The target is an ABM domain-containing protein from bacteria.

Target sequence: MLVVVAVMKAKAGMEQELEKALKEMVPKVEAEKDTFVYTLHRAKKEPGKFLMYEKYTNKEALTQHSSTPYFMELFGKIGSMLDGAPVIDIYEDLVGIREKK

Starting nanobody, numbered sequentially rather than by an antibody scheme: QLQLVESGGGLVQPGGSLRLSCEASGFSVGLHHMGWYRQAPGKQRELVAFIRSGYPPIYADSVKGRFTISRDNAKNTVYLQMNSLRPEDTAIYYCATLMESPEYPGTLRFYWGKGTPVTVSS

Backbone model:
């Protein structure tokens, strides 16, 4: 599987707006058949720093996700809220434990 | 160098038309998602239209039937034809793409043009 780690930092004063926009994205992704994980995280010691952990079947699935109207809308909306560019890194699955209940 | 340069903005009366251009360098527009966005003063930047190979273009509801996105791969340029313009279409218009960074392989980055202003006023 393909793993994406997207890190985003809010401008000072935009922390809650960014968090709201990212939270609202999550349920829209639920219907994507080839997106297996899409979990928003907030940094424990840095207000307004967020991490989206994402898993896709392959590069085509990632391309489908980033081609949706709601993805393109989020991209435009958050551009004015961010302190710097998002850092988006791509990984390949190697090995892991079984997911526990 | 990856660059996006918008042009074709200006002042136009309501009901008028403009054609915006986005010339890309350093990558091929035919191989990537290309989008037009706009930002009015005091508003969030919003999607207007986007295009990718093999799929119909997508439009914001507010512009459907009035705006058309297209591209010319030989000129490496994306266009936005704007017809029946309204005062509400007044904004800075940007073109954008999401692609792998040449500086940091294995990362994705958003690339924006500098924008072209459009004013729809009597």
């Amino acid at each position: 599987m393909l793993v994406v780690v997207a890190v985003m930092k809010a401008k000072a004063g935009m922390e809650q707006e960014l968090e709201k926009a990212l939270k609202e994205m999550v349920p829209k992704v639920e219907a994507e058949k080839d997106t297996f994980v899409y979990t928003l995280h907030r940094a424990k010691k840095e207000p307004g720093k967020f991490l989206m952990y994402e898993k896709y079947t392959n590069k085509e699935a990632l391309t489908q996700h980033s081609s949706t109207p709601y993805f393109m809308e989020l991209f435009g909306k958050i551009g004015s809220m961010l302190d710097g560019a998002p850092v988006i890194d791509i990984y390949e699955d190697l090995v892991g434990i079984r997911e526990k209940k | 160098q990856l660059q996006l340069v918008e042009s074709g903005g200006g002042l136009v009366q309501p009901g008028g038309s403009l054609r915006l251009s986005c010339e890309a360098s350093g990558f091929s527009v035919g191989l990537h998602h290309m989008g037009w966005y706009r930002q009015a003063p005091g508003k969030q930047r919003e999607l207007v239209a986007f295009i990718r190979s093999g799929y119909p273009p997508i439009y914001a509801d507010s512009v459907k039937g009035r705006f058309t996105i297209s591209r010319d791969n030989a000129k490496n340029t994306v266009y936005l034809q704007m017809n029946s313009l309204r005062p509400e279409d007044t904004a800075i218009y940007y073109c954008a793409t999401l692609m792998e960074s040449p500086e940091y392989p294995g990362t994705l980055r958003f690339y924006w043009g500098k924008g072209t202003p459009v004013t729809v006023s009597s």

All structures and outcomes here are model predictions, and none has been tested in an experiment.

The first mutant carries R109Y in the binder's CDR3. The way I see it, this is a predicted loss for binding against the starting design, which serves as the baseline. R109 has no steady contact with the target, yet with tyrosine there the binder can no longer be placed with confidence. The change trades a flexible, charged side chain for a bulky ring, but the contacts don't explain why that matters. We keep the arginine.

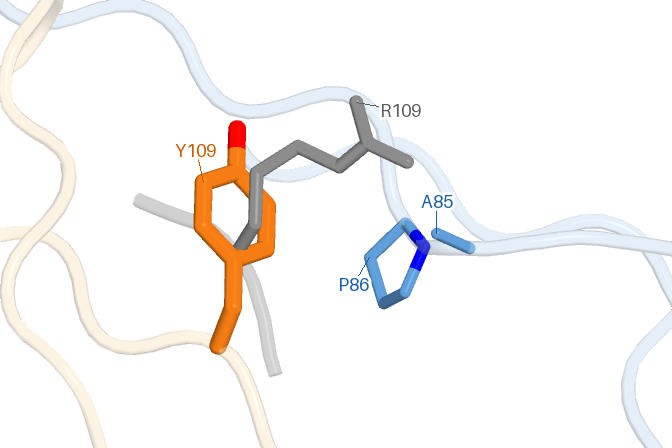
R109Y near target A85 and P86, with the old side chain in gray, the new one in orange and the target's residues in blue. These views use one predicted model apiece and draw its polar contacts as dashes; the text goes by what most predictions agree on, which may be fewer bonds.

Carrying S101D, also in CDR3, the binder forms a predicted interaction with the target that roughly matches the baseline's. Neither serine nor aspartate touches the target consistently, which is probably why the added negative charge is tolerated. Elsewhere, binder W112 picks up a contact with target G76, to no evident benefit, and the change is not carried forward.

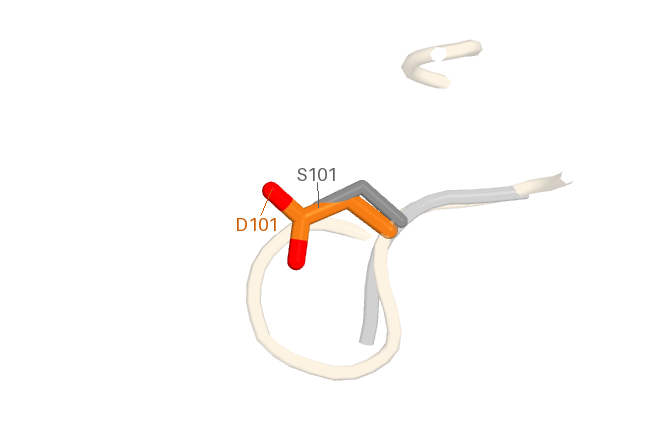
S101D, with no target residue close enough to be drawn.

F110K, further along CDR3, is predicted to be very unfavorable for binding. In the baseline, the phenylalanine ring rests against target F71, F75, P86 and I88, a thoroughly nonpolar patch. Lysine would take away the ring and bring a charge to a surface with little to compensate it. That seems the likely cause, although the mutant gives no reliable pose to inspect. F110 stays.

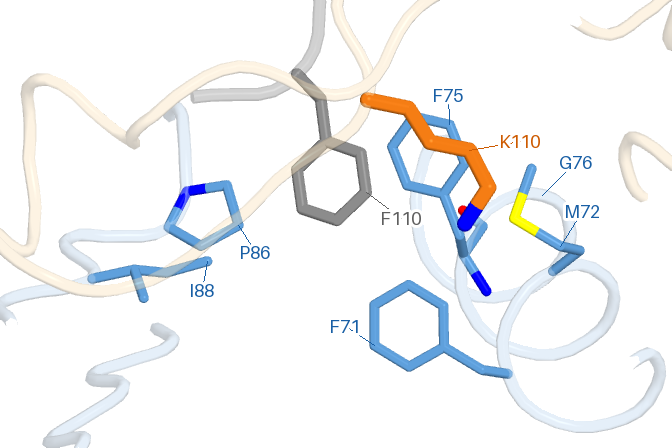
F110K laid onto the baseline's pose, with target F71, M72, F75, G76, P86 and I88.

As I read it, F110I is a loss for predicted binding. Isoleucine is hydrophobic, but it is shorter than phenylalanine and branches close to the backbone, and the modelled complex is again uncertain. I infer that being greasy is not enough here, and that the patch around target F71 and F75 also needs the reach or flat face of the ring. The baseline stands.

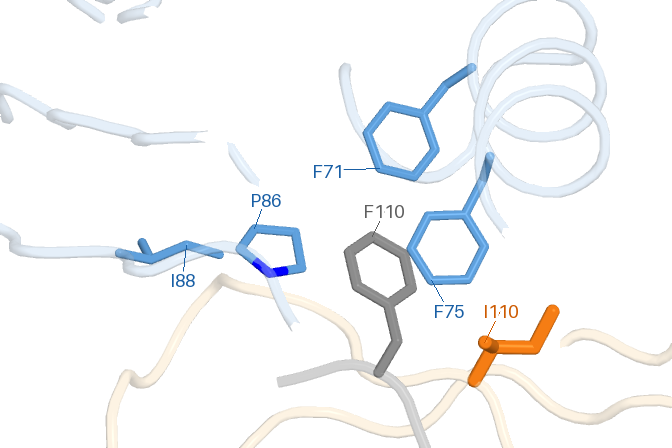
F110I beside target F71, F75, P86 and I88.

With H33L in CDR1, the binder is expected to hold the target more weakly than the baseline does. H33 lies against target S67 and hydrogen-bonds to it, while the leucine mutant has no well-defined binding mode. A branched, fairly bulky hydrocarbon may sit poorly against that small polar residue, though this mutant alone cannot separate what histidine gives from what leucine costs. Leucine is not kept.

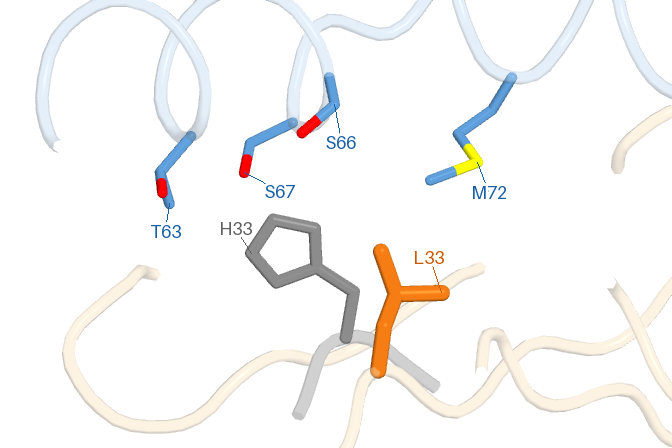
H33L with target T63, S66, S67 and M72.

F50Y, in CDR2, is about neutral for predicted binding. F50 contacts target S67 and M72. Tyrosine keeps both, reaches target P69 and adds a hydrogen bond to the backbone of S67, while binder Y55 loses its hydrogen bond to target Q64. The gain and loss may cancel, or the new bond may simply be worth no more than the bonds to water it replaces. We stay with phenylalanine.

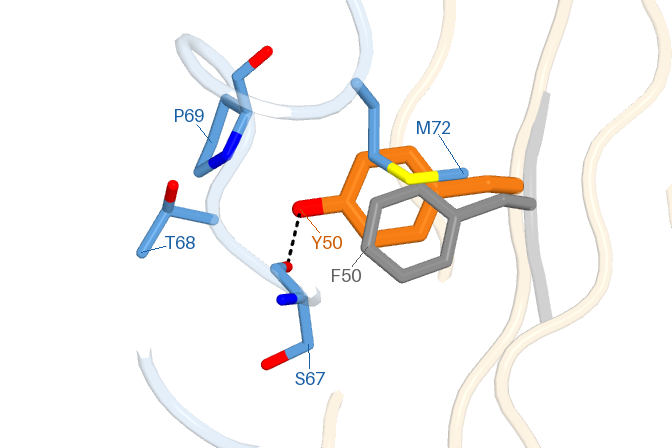
F50Y with target S67, T68, P69 and M72.

To my eye, F110L is a predicted loss for binding. Leucine branches further from the backbone than isoleucine and is often a reasonable stand-in for phenylalanine, but it too leaves the binder without a dependable pose. With lysine and both aliphatic replacements falling short, the simplest reading is that target F71, F75, P86 and I88 are best covered by a broad aromatic side chain. F110 is retained.

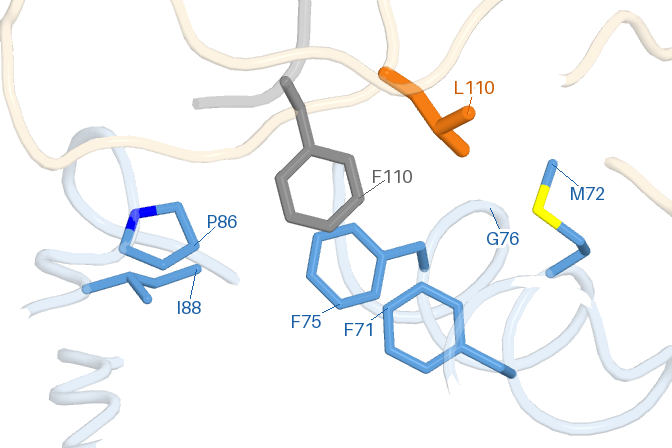
F110L among target F71, M72, F75, G76, P86 and I88.

Carrying H33A in CDR1, the binder forms a modelled interaction that is stronger than the baseline's. Alanine still touches target S67 but gives up histidine's hydrogen bond, and the bond from binder Y55 to target Q64 goes as well. Both are evidently dispensable in the model. Since leucine does worse here and alanine better, I suspect size is what counts, with a methyl group letting the target helix around S67 settle against the binder more comfortably. This mutant becomes the baseline.

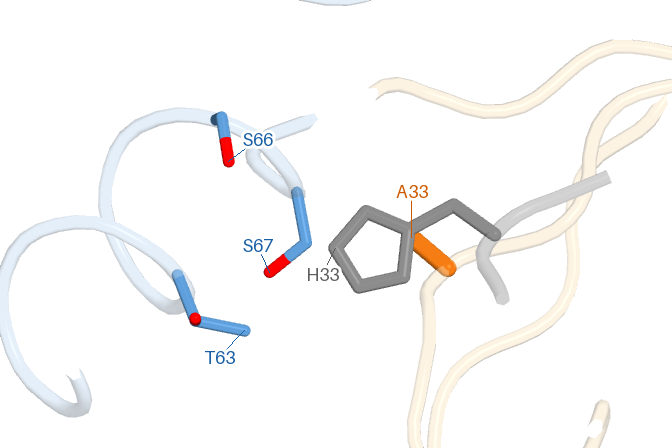
H33A with target T63, S66 and S67.

E100M, in CDR3, is computed to be unfavorable for binding. In the new baseline, E100 forms a salt bridge with target K59. Methionine leans on target I90 instead, a sensible nonpolar pairing, but it has no charge to offer the lysine. The hydrophobic contact apparently does not make up for the lost ion pair, so glutamate stays.

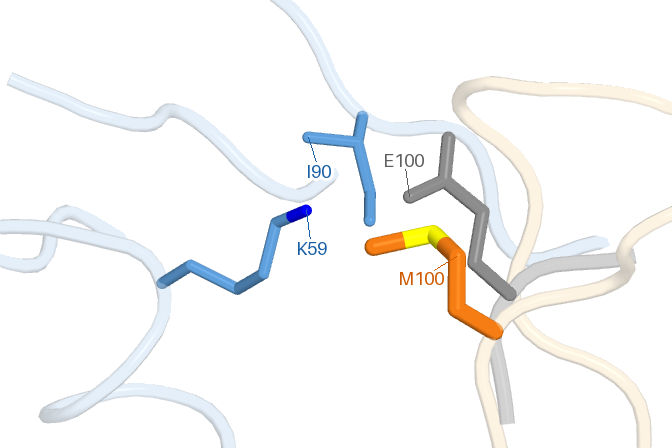
E100M with target K59 and I90.

The way I see it, G35Y in CDR1 is a large predicted loss for binding. G35 only grazes target M72, and with tyrosine in its place no convincing complex emerges. A glycine with so little contact can look like spare room, but there may be no space for a large ring, which could crowd either the target methionine or the binder's own neighboring side chains. The glycine is kept.

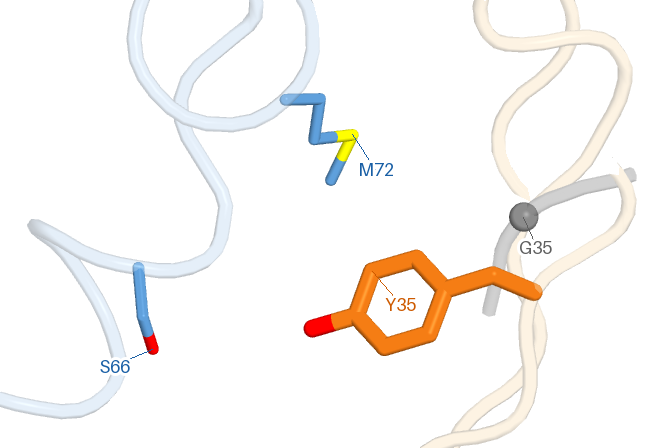
G35Y near target S66 and M72.

With E100Y, the binder's predicted interaction is far weaker than the baseline's. The change removes the charge that pairs with target K59, and the resulting pose is too uncertain to assign tyrosine any contacts. Both uncharged replacements do worse than glutamate, which supports a role for the salt bridge. The heavier penalty here may reflect a rigid ring being harder to accommodate than a flexible methionine. E100 remains.

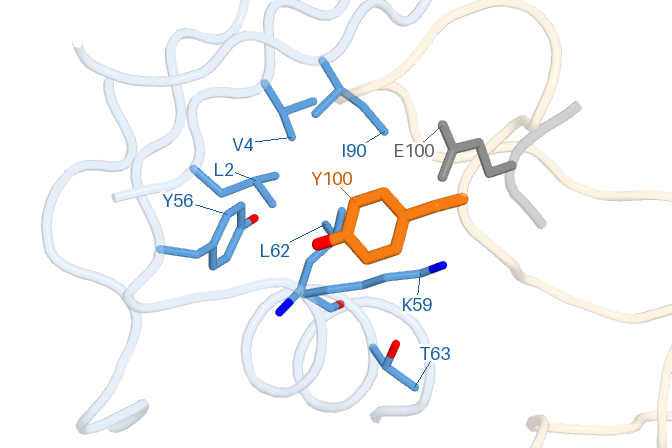
E100Y laid onto the baseline's pose, with target residues including K59, L62, T63 and I90.

L108R, in CDR3, is strongly unfavorable for modelled binding. L108 does double duty: its side chain nestles against target L62, I88 and I90, while its backbone hydrogen-bonds to that of I88, in a target strand. The arginine mutant cannot be positioned with any confidence. A long, charged side chain is costly to bury among aliphatic residues, and displacing it could plausibly undo the backbone pairing too. We keep the leucine.

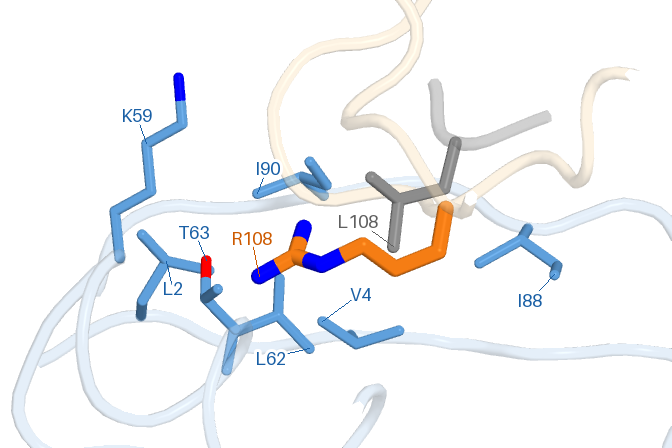
L108R laid onto the baseline's pose, with target residues including V4, L62, I88 and I90.

I read L98Q, near the start of CDR3, as a non-event for predicted binding. Leucine touches target F71 and so does glutamine, while binder A33 gains a contact with target M72. That a polar side chain of similar size does about as well suggests that leucine's hydrophobicity is earning little here. The baseline is unchanged.

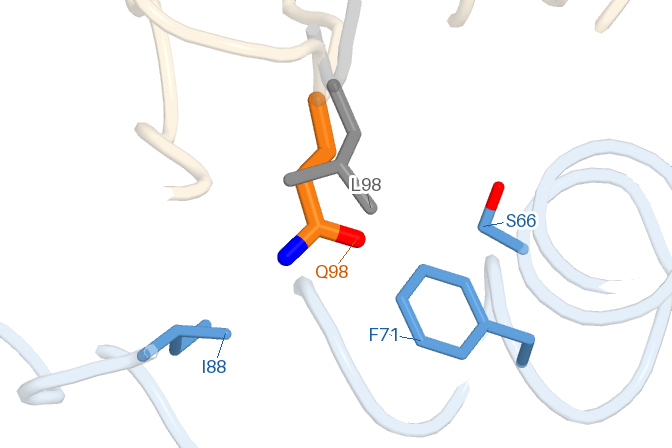
L98Q with target S66, F71 and I88.

Carrying G106I in CDR3, the binder is predicted to engage the target more weakly than the baseline does. G106 makes a backbone-to-backbone hydrogen bond with target I90. Isoleucine replaces it with a packing contact on the same residue, and the pose shifts. Binder F50 leaves target P69, and binder R52 loses its packing on target S67 and its bond to that residue's backbone. New hydrogen bonds form from R52 to target S66 and S67, and from binder Y55 to target E60, but they do not recover the loss. Glycine probably allows a loop shape for strand pairing that a beta-branched residue resists, and it stays.

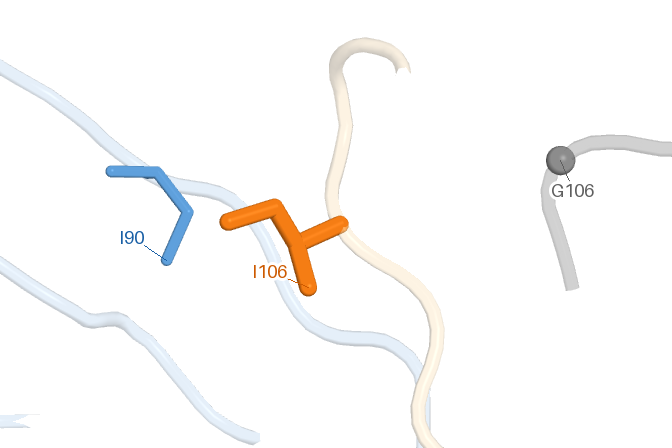
G106I beside target I90, with the baseline binder laid onto the mutant's pose.

I58D, in CDR2, is predicted to be favorable for binding. I58 rests against target P69, whereas aspartate hardly reaches it and gains no new partner, so the contacts do not account for the improvement. A charged group may suit what looks like the rim of the interface, but that is a guess. I58D joins H33A in the baseline.

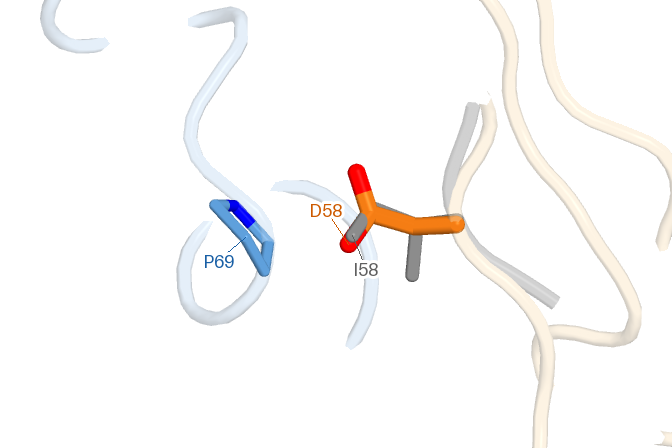
I58D next to target P69.

As I see it, L98F in CDR3 is a predicted gain for binding. Where leucine reaches only target F71, phenylalanine also contacts target S66 and I88, and binder L108 now touches target V4. Given that glutamine makes little difference here, the benefit probably comes from a larger, flat side chain filling space between the target's helical and strand surfaces that neither smaller residue spans. The change is kept.

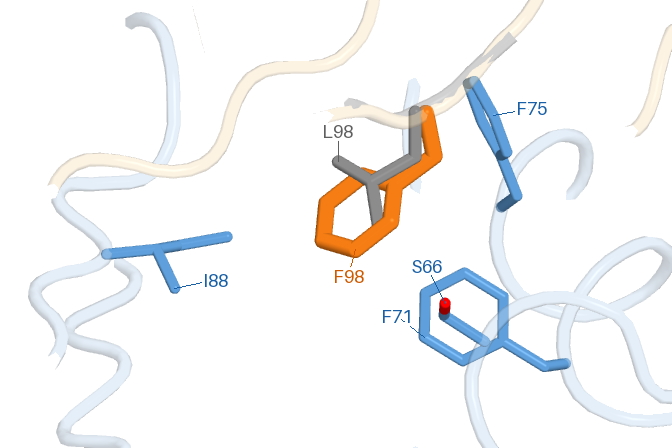
L98F with target S66, F71, F75 and I88.

The best design overall therefore carries H33A, I58D and L98F. It is predicted to bind far better than the starting design, and its interface is modelled with confidence.

Final sequence: QLQLVESGGGLVQPGGSLRLSCEASGFSVGLHAMGWYRQAPGKQRELVAFIRSGYPPDYADSVKGRFTISRDNAKNTVYLQMNSLRPEDTAIYYCATFMESPEYPGTLRFYWGKGTPVTVSS

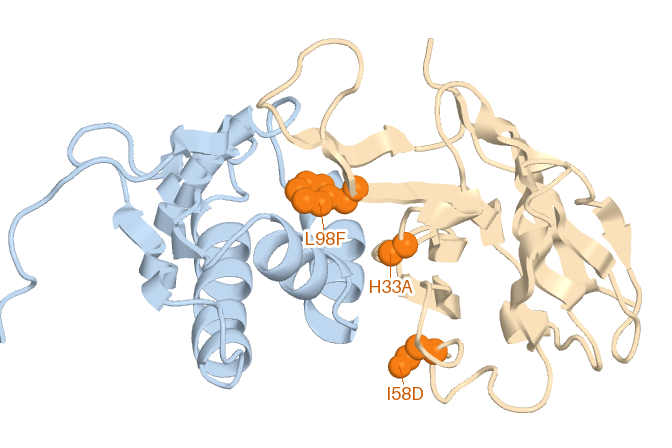
The whole final complex, with the target in pale blue, the binder in pale orange and the side chains changed by H33A, I58D and L98F as orange spheres.

What the predictions favor against this target is, first, a CDR3 that covers its hydrophobic patch and pairs with its strand. That means aromatic rings at binder positions 98 and 110, both against target F71, with F110 also on F75, and a leucine at 108 against target V4, L62, I88 and I90. The backbones of binder G106 and L108 bond to target I90 and I88 respectively, and a glutamate at binder position 100 supplies the partner for target K59.

Along the target's helical stretch from S67 to G76, the modelled contacts come from binder A33, Y37, L47, F50 and R52, although positions 37, 47 and 52 are not varied here. The predictions favor small residues at binder positions 33 and 35, accept either phenylalanine or tyrosine at 50, and prefer aspartate to isoleucine at 58 and arginine to tyrosine at 109, the latter preferences for reasons the contacts leave open. They argue against a positive charge at 108 or 110, an aliphatic substitute for F110, the loss of the acid at 100, and bulky side chains in place of G35 or G106.